# A minibinder against the S-Ena type endospore appendage

The target was the S-Ena type endospore appendage from Bacillales.

Target sequence: MGCSKGCNNACCPTPEIFQEKICGNFNGGTAGIELMVWQAVPGDYFEGTFEIFNSASSSGSVTGDITAEMGETVVGPVPQGNSVANSVLEPSDFTISAPPNTSGKFCITLYKRVMP

Starting binder sequence: GRRGRRYRRVRVVARIRVRLDNGAYVDFEYPVVVRADDDEDAVKLFVSTRLPSSVLDAPADIEVEVVR

This is the structural model for those sequences.
Amino acid sequence: MGCSKGCNNACCPTPEIFQEKICGNFNGGTAGIELMVWQAVPGDYFEGTFEIFNSASSSGSVTGDITAEMGETVVGPVPQGNSVANSVLEPSDFTISAPPNTSGKFCITLYKRVMP
Amino acid sequence: GRRGRRYRRVRVVARIRVRLDNGAYVDFEYPVVVRADDDEDAVKLFVSTRLPSSVLDAPADIEVEVVR
């Protein structure tokens, strides 16, 4: 049943949307690093945007991997000096793969619904 | 409800610093709102549900704070 006009919060409550933003820095050192930097219970988040900035001083590209309800999606490969961002529905984890002699930043913007 | 639930929304910030022997690192902050019965439960839930096993198993310095 849809909400009738004149109905207020008791008849048709709407979920509250919370945004979470996780940002960080990475450096691949001499041998590289692959690290899952975020995970959640599947279904907790309905949407997320995953961005990688790869420093111009890096020796190569950086890749991120997103697991989502519909499968895996890649951020990048991100060339040095560039940023790549992908938005996906129902993400559940994110992994940064930084090869040797690369550095940069990442940001994850996430959205979840909480029923009032 | 029947869950016994006086849960509240607790704001938690974790600072995570992963350092490998080869000089590789990842540093980030995890500001999040957790629904929990009290501050202690919020921290436990954050650690058990938000920190990936790769971070928990890595050589990491993890500081978790409740923000008032």

All structures and binding effects described here were predicted by computation rather than measured in a laboratory.

## The binder's second strand and its surroundings

The first variant applied Asp27Glu+Phe28Glu+Val33Phe to the starting design, the initial baseline. In the binder's second strand, Asp27 paired backbones with target Asn25, Phe28 rested against target Ile22, Val37 and Phe106, and Val33 had no lasting contact. The predicted effect was negative. Glu27 kept the pairing and Phe33 reached target Glu20, but Glu28 lost target Ile22. Placing a carboxylate among hydrophobic side chains was probably costly.

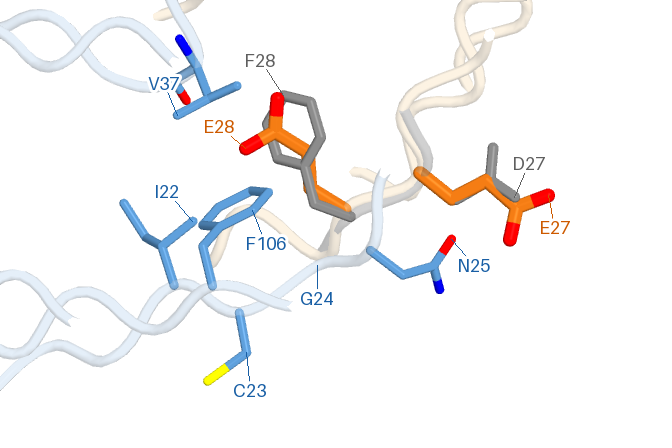
Phe28Glu and Asp27Glu near target Ile22, Asn25, Val37 and Phe106, with old side chains gray, new ones orange and target residues blue. Throughout, dashed lines are the polar contacts of just the one model drawn; the text follows the consensus of the predictions, so the two can differ.

Val26Phe+Glu29Trp+Pro52Lys altered two second-strand positions and a loop. Val26 touched target Ile33, Leu35 and Phe106, Glu29 paired backbones with target Cys23, and Pro52 lay against target Val37 and Trp38. The variant was predicted to be harmful. Phe26 reached further target residues and Trp29 kept the pairing, but Lys52 made no stable contact. Losing the proline's fit may have outweighed the added packing.

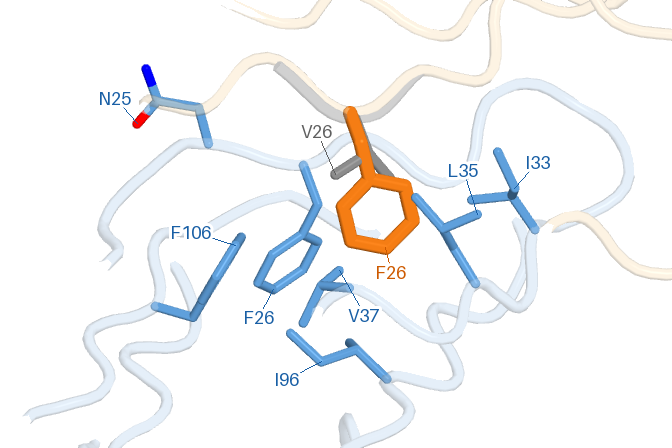
Val26Phe among target Phe26, Ile33, Leu35, Val37, Ile96 and Phe106.

In Tyr25Lys+Pro31Phe+Leu51Val, the original Tyr25 contacted and paired backbones with target Asn27, Pro31 leaned on target Lys21, and loop residue Leu51 had no regular partner. This variant was inferior by the score. Lys25 preserved the tyrosine's contacts, whereas Phe31 only grazed target Glu20 and Lys21, and binder Tyr30 lost target Trp38. The bulky phenylalanine may have unsettled the strand.

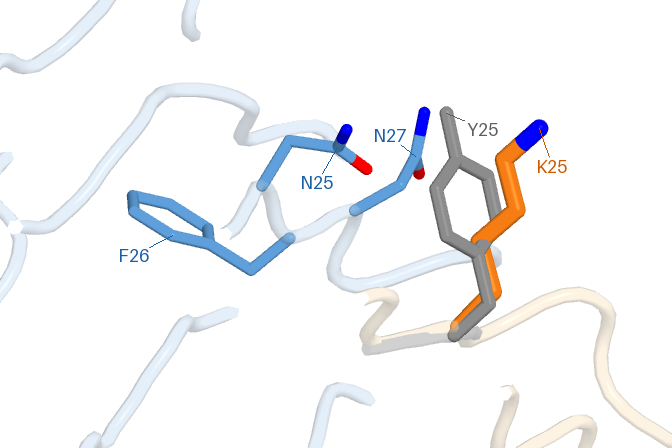
Tyr25Lys beside target Asn25, Phe26 and Asn27.

Asn22Gly+Ala24Asn+Pro31Gln involved the loop leading into this strand, where Asn22 hydrogen-bonded to target Thr30 and touched target Ala31. Ala24 sat against target Gly28 and Ile33, and Pro31 against target Lys21. The predicted effect was strongly negative. Gly22 kept the hydrogen bonds and Gln31 paired backbones with target Lys21. Asn24 exchanged packing against target Ile33 for a bond to the target Gly32 backbone, possibly a poor trade in a tight space.

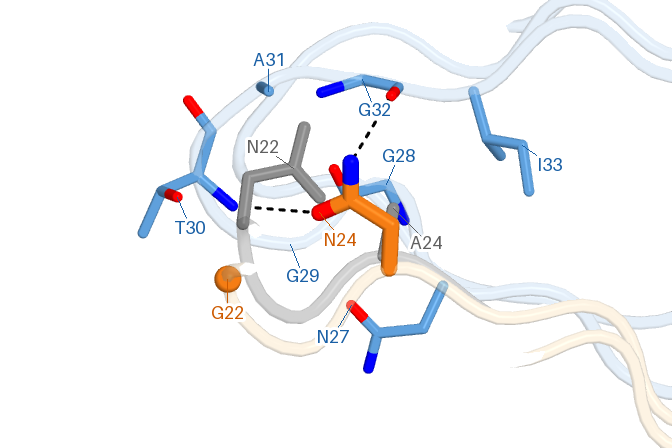
Ala24Asn and Asn22Gly along target Asn27 to Ile33.

## The first strand and the helical flank

Leu20Ile+Glu29Arg+Arg50His replaced a first-strand leucine touching target Ile33, the glutamate paired with target Cys23, and a first-helix arginine bonded to target Tyr45 near the like-charged target Lys112. The combination was predicted to be harmful. Arg29 stayed paired, but Ile20 merely brushed target Gly32 and His50 disengaged. Any relief of charge repulsion apparently failed to offset the lost contacts.

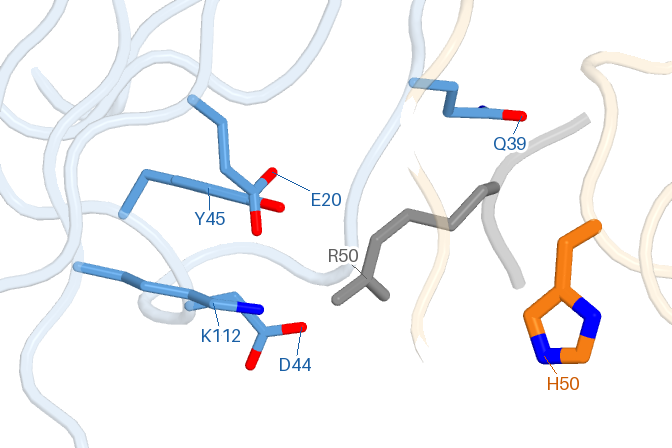
Arg50His with target Glu20, Tyr45 and Lys112.

Arg9Tyr+Val18Ile+Asp21Pro lay entirely in the first strand. Arg9 formed a salt bridge with target Glu16 and touched target Phe18, Val18 met target Leu35, and Asp21 had no stable contact. By the score, the variant was inferior. Ile18 kept its contact, while Tyr9 moved to target Val114 and Met115. The missing salt bridge may have mattered, as may Pro21, since proline lacks the amide hydrogen used in strand pairing.

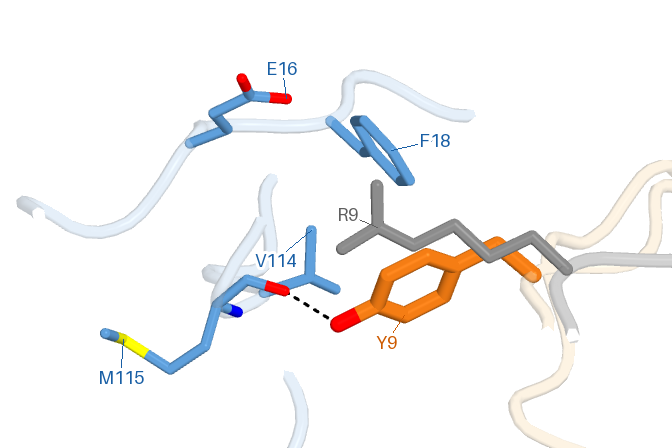
Arg9Tyr with target Glu16, Phe18, Val114 and Met115.

Leu20Phe+Glu29Arg+Pro52Glu changed the leucine on target Ile33, the glutamate paired with target Cys23, and the proline on target Val37 and Trp38. It was predicted to be very harmful. Phe20 and Arg29 retained their partners, but Glu52 found none, and binder Arg9 lost its salt bridge. A flexible, charged side chain again seemed a poor substitute for proline against a hydrophobic surface.

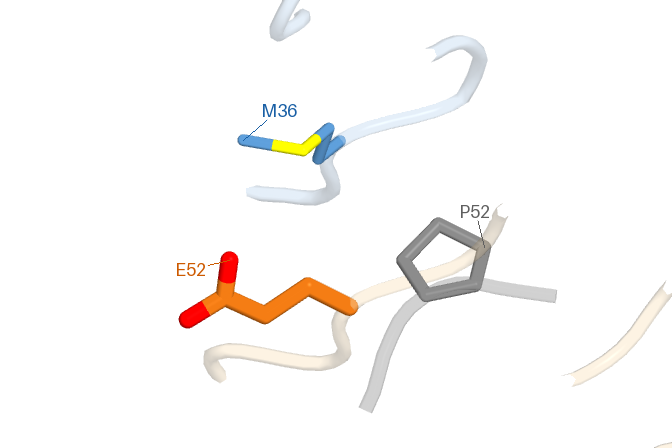
Pro52Glu near target Met36, with the old binder superimposed on the new pose.

## The strand pairing and hydrophobic patch

Ala24Val+Tyr25Trp+Leu51Ala enlarged the alanine facing target Gly28 and Ile33 and the tyrosine paired with target Asn27, and shortened the non-contacting leucine. A large negative effect was predicted. The binder could not be placed reliably, so its new contacts were unknown. Crowding at binder position 24 was one possible cause.

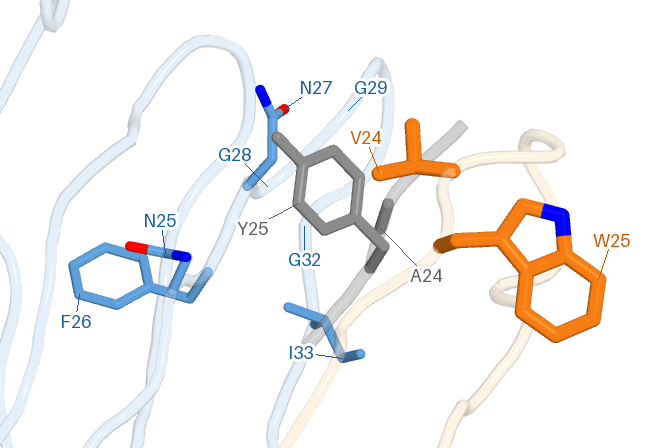
Ala24Val and Tyr25Trp near target Asn27, Gly28 and Ile33, with the variant superimposed on the baseline pose.

With Gly23Leu+Ala24Phe+Arg35Ala, the same alanine changed alongside Gly23, which skimmed target Asn27 and Gly29, and Arg35, which skimmed target Val114. The variant was far inferior by the score. Its binding arrangement was also uncertain. The result fitted limited room at binder position 24, although that change was not isolated.

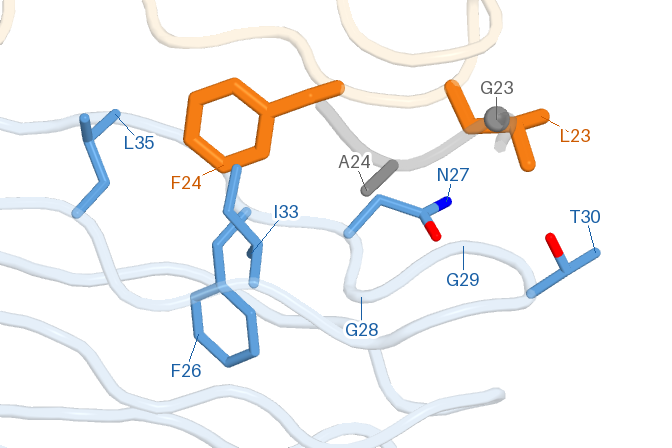
Ala24Phe and Gly23Leu near target Asn27, Gly28, Gly29 and Ile33.

Arg9Gln+Phe28Met+Glu29Ile replaced the arginine bridged to target Glu16, the phenylalanine on target Ile22, Val37 and Phe106, and the glutamate paired with target Cys23. These changes were predicted to be harmless, and the baseline was retained. Gln9 kept only target Phe18, Met28 kept target Val37 and Phe106, and Ile29 remained paired. Methionine touched the same residues as the earlier Glu28, suggesting that hydrophobic character mattered there. The salt bridge appeared dispensable in this combination.

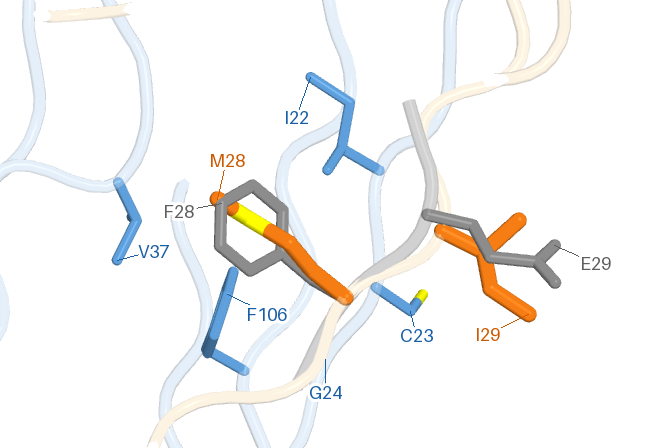
Phe28Met and Glu29Ile with target Ile22, Cys23, Val37 and Phe106.

Val26Leu+Pro52Ala+Ser54Asn altered the valine on target Ile33, Leu35 and Phe106, the proline on target Val37 and Trp38, and a second-helix serine bonded to the target Met36 backbone. The predicted effect was strongly negative. Leu26 broadened its packing, but Ala52 lost steady contact, and Asn54 touched target Leu35 and Met36 without the hydrogen bond. Added bulk in the strand seemingly could not compensate for a loosened flank.

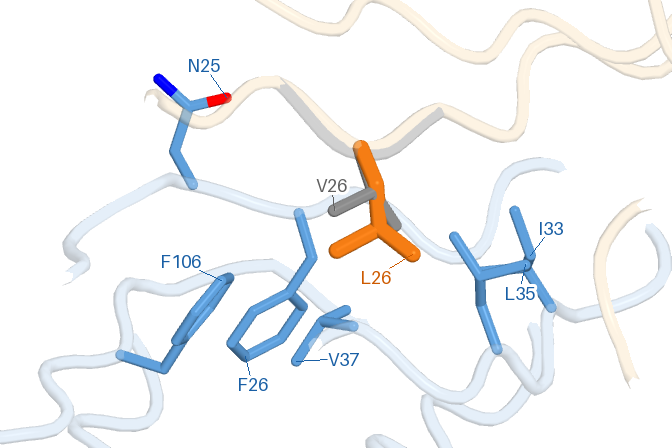
Val26Leu among target Phe26, Ile33, Leu35, Val37 and Phe106.

## The hairpin turn and the strand ends

Gly23Asp+Val32Ala+Leu51Val changed the glycine skimming target Asn27 and Gly29, a second-strand valine resting on target Glu20, and the non-contacting loop leucine. The variant was predicted to be helpful and became the baseline, carrying all three changes forward. Asp23 and Ala32 made only glancing contacts, and Val51 no steady one. Binder Val33 gained target Phe18, while binder Val26 lost target Ile33. These shifts did not clearly explain the gain.

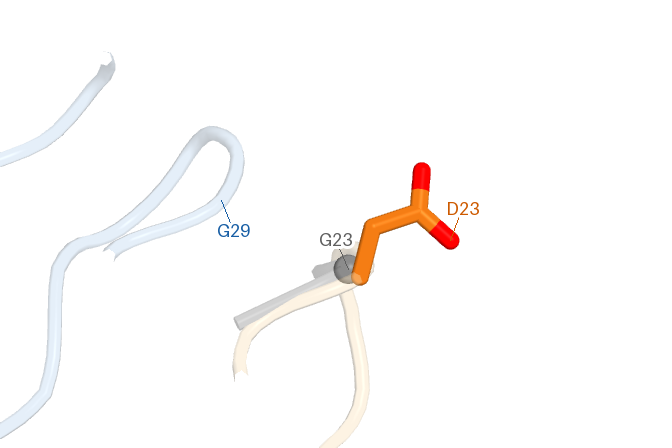
Gly23Asp beside target Gly29.

Asn22Asp+Phe28Ile+Arg35Tyr replaced the asparagine on target Thr30 and Ala31, the phenylalanine on target Ile22, Val37 and Phe106, and an arginine now bonded to the target Met115 backbone. It was inferior by the score. Asp22 and Tyr35 disengaged, Ile28 lost target Ile22, and binder Arg9 lost its contacts, although binder Asp23 picked up bonds to target Thr30. Adjacent aspartates at binder positions 21 to 23 may have distorted the turn.

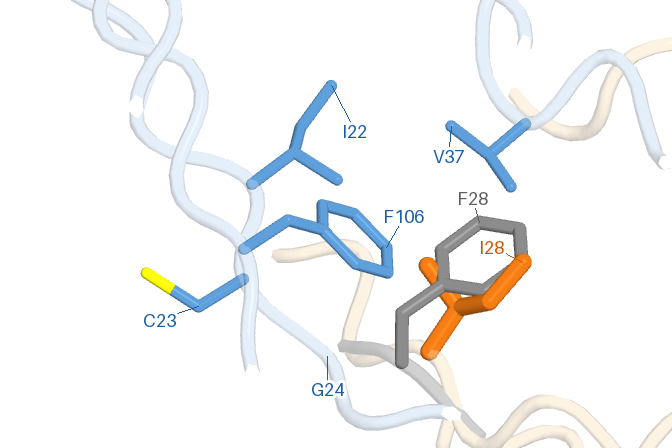
Phe28Ile with target Ile22, Val37 and Phe106.

Asn22Gln+Glu29Ala+Arg35Lys changed residues hydrogen-bonded to target Thr30, Cys23 and Met115, respectively. The predicted effect was about neutral, so the baseline stood. Gln22 disengaged, but binder Asp23 bonded to the target Thr30 backbone, perhaps compensating, and Lys35 met target Val114. Ala29 remained paired, consistent with an interaction that needed only the main chain.

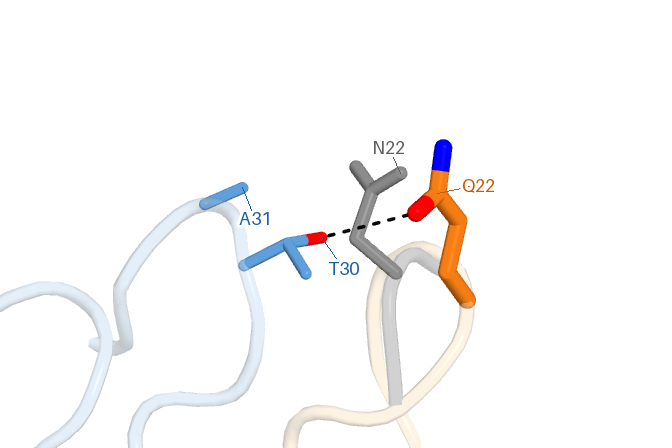
Asn22Gln near target Thr30 and Ala31.

Val18Pro+Val33Asp+Asp39Gly replaced strand valines touching target Leu35 and Phe18, respectively, and a first-helix aspartate without a steady contact. The set was predicted to be very harmful. No dependable model of the complex emerged. Proline in a strand, a new charge beside an aromatic ring and glycine in a helix could each have contributed.

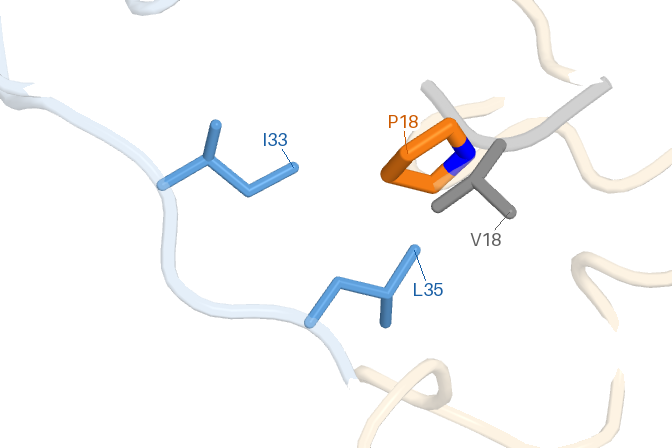
Val18Pro near target Ile33 and Leu35, with the variant superimposed on the baseline pose.

Asn22Gly+Asp27Asn+Pro31Asp altered the asparagine on target Thr30 and Ala31, the aspartate paired with target Asn25, and the proline against target Lys21. The predicted effect was positive, and all three changes entered the baseline. Gly22 and Asn27 preserved the hydrogen bonds, Asp31 paired backbones with target Lys21, and binder Val33 gained a backbone bond to target Glu20. Replacing proline supplied an amide hydrogen that probably extended the strand pairing. Gln31 had made the same bond in a far inferior variant that also carried Gly22, so the bond alone was insufficient; Ala24Asn may have masked its benefit there.

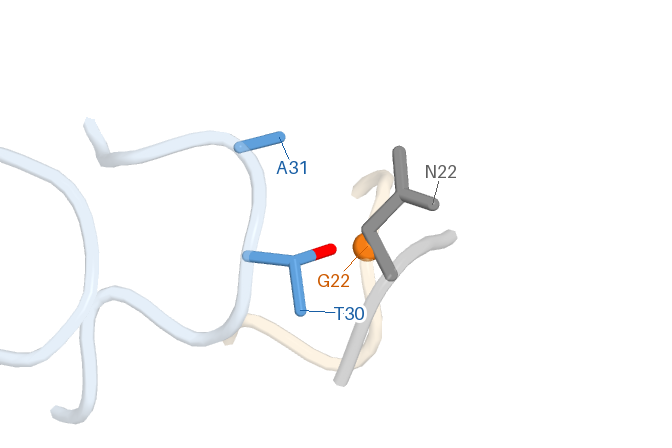
Asn22Gly beside target Thr30 and Ala31.

Arg9Tyr+Ala24Asp+Asn27Ile changed the arginine on target Glu16 and Phe18, the alanine against target Gly28, and the asparagine paired with target Asn25. This variant was predicted to be harmful. Tyr9 traded the salt bridge for contacts with target Val114 and Met115. Asp24 and Ile27 kept their partners, but binder Gly22 lost its bonds to target Thr30. A larger residue at binder position 24 may have displaced the turn.

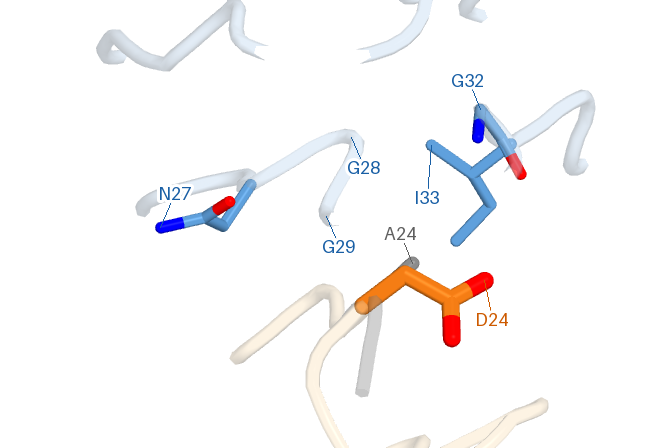
Ala24Asp with target Gly28, Gly29, Gly32 and Ile33.

In Asp21Ser+Asn27Gln+Arg35Asn, the outgoing Asp21 grazed target Ala31, binder Asn27 paired with target Asn25, and Arg35 now rested on target Val114. The variant was roughly equivalent by the score and was not carried forward. Gln27 added packing and hydrogen bonding to target Asn25, Ser21 remained peripheral, and Asn35 scarcely reached target Val114. Gains and losses may have cancelled.

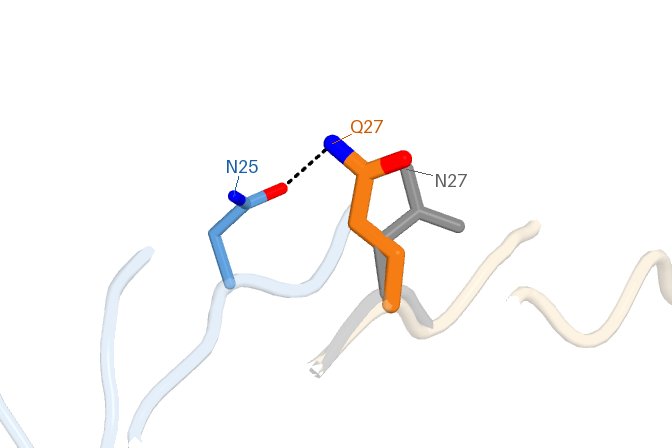
Asn27Gln beside target Asn25.

## The complete interface

The best design combined Gly23Asp+Val32Ala+Leu51Val with Asn22Gly+Asp27Asn+Pro31Asp. It was far superior to the starting design by the score, and its interface was predicted with confidence.

Final binder sequence: GRRGRRYRRVRVVARIRVRLDGDAYVNFEYDAVVRADDDEDAVKLFVSTRVPSSVLDAPADIEVEVVR

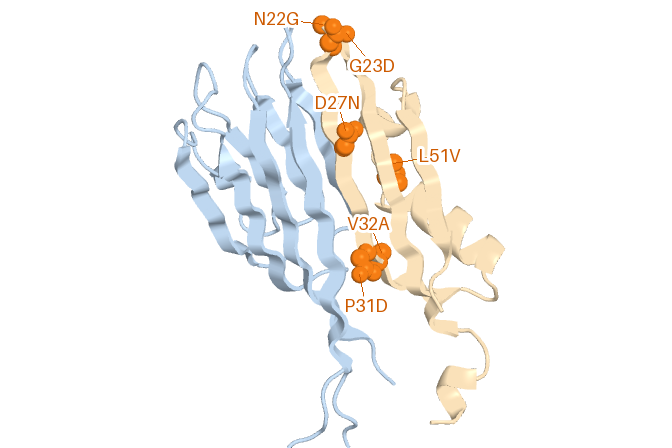
The whole final complex, with the target pale blue, the binder pale orange and side chains that differ from the start as orange spheres.

The predictions favored a binder strand whose positions 25, 27, 29 and 31 paired backbones with target Asn27, Asn25, Cys23 and Lys21. Binder position 27 accepted asparagine or glutamine, and position 29 accepted glutamate, isoleucine or alanine. Position 31 needed an amide hydrogen to join the pairing and fared best as aspartate.

Hydrophobic binder side chains supported this pairing. Val18 and Leu20 met target Leu35 and Ile33, Val26 reached those residues and target Phe106, and phenylalanine or methionine at position 28 covered target Val37 and Phe106. Binder Tyr30 and Pro52 lay against target Trp38, and Ala24 against target Gly28. In the best model, polar links joined binder Arg9 to target Glu16, binder Tyr30 and Arg50 to target Glu20 and Tyr45, and binder Ser54 to the target Met36 backbone.

Because changes always came in groups, preferences at single positions remained inferences. The predictions disfavored binders with anything larger than alanine at position 24, extra bulk at 26, a charge at 28, a new proline in the first strand, or a replacement for Pro52. They favored a compact turn, extended backbone pairing and closely fitted hydrophobic side chains.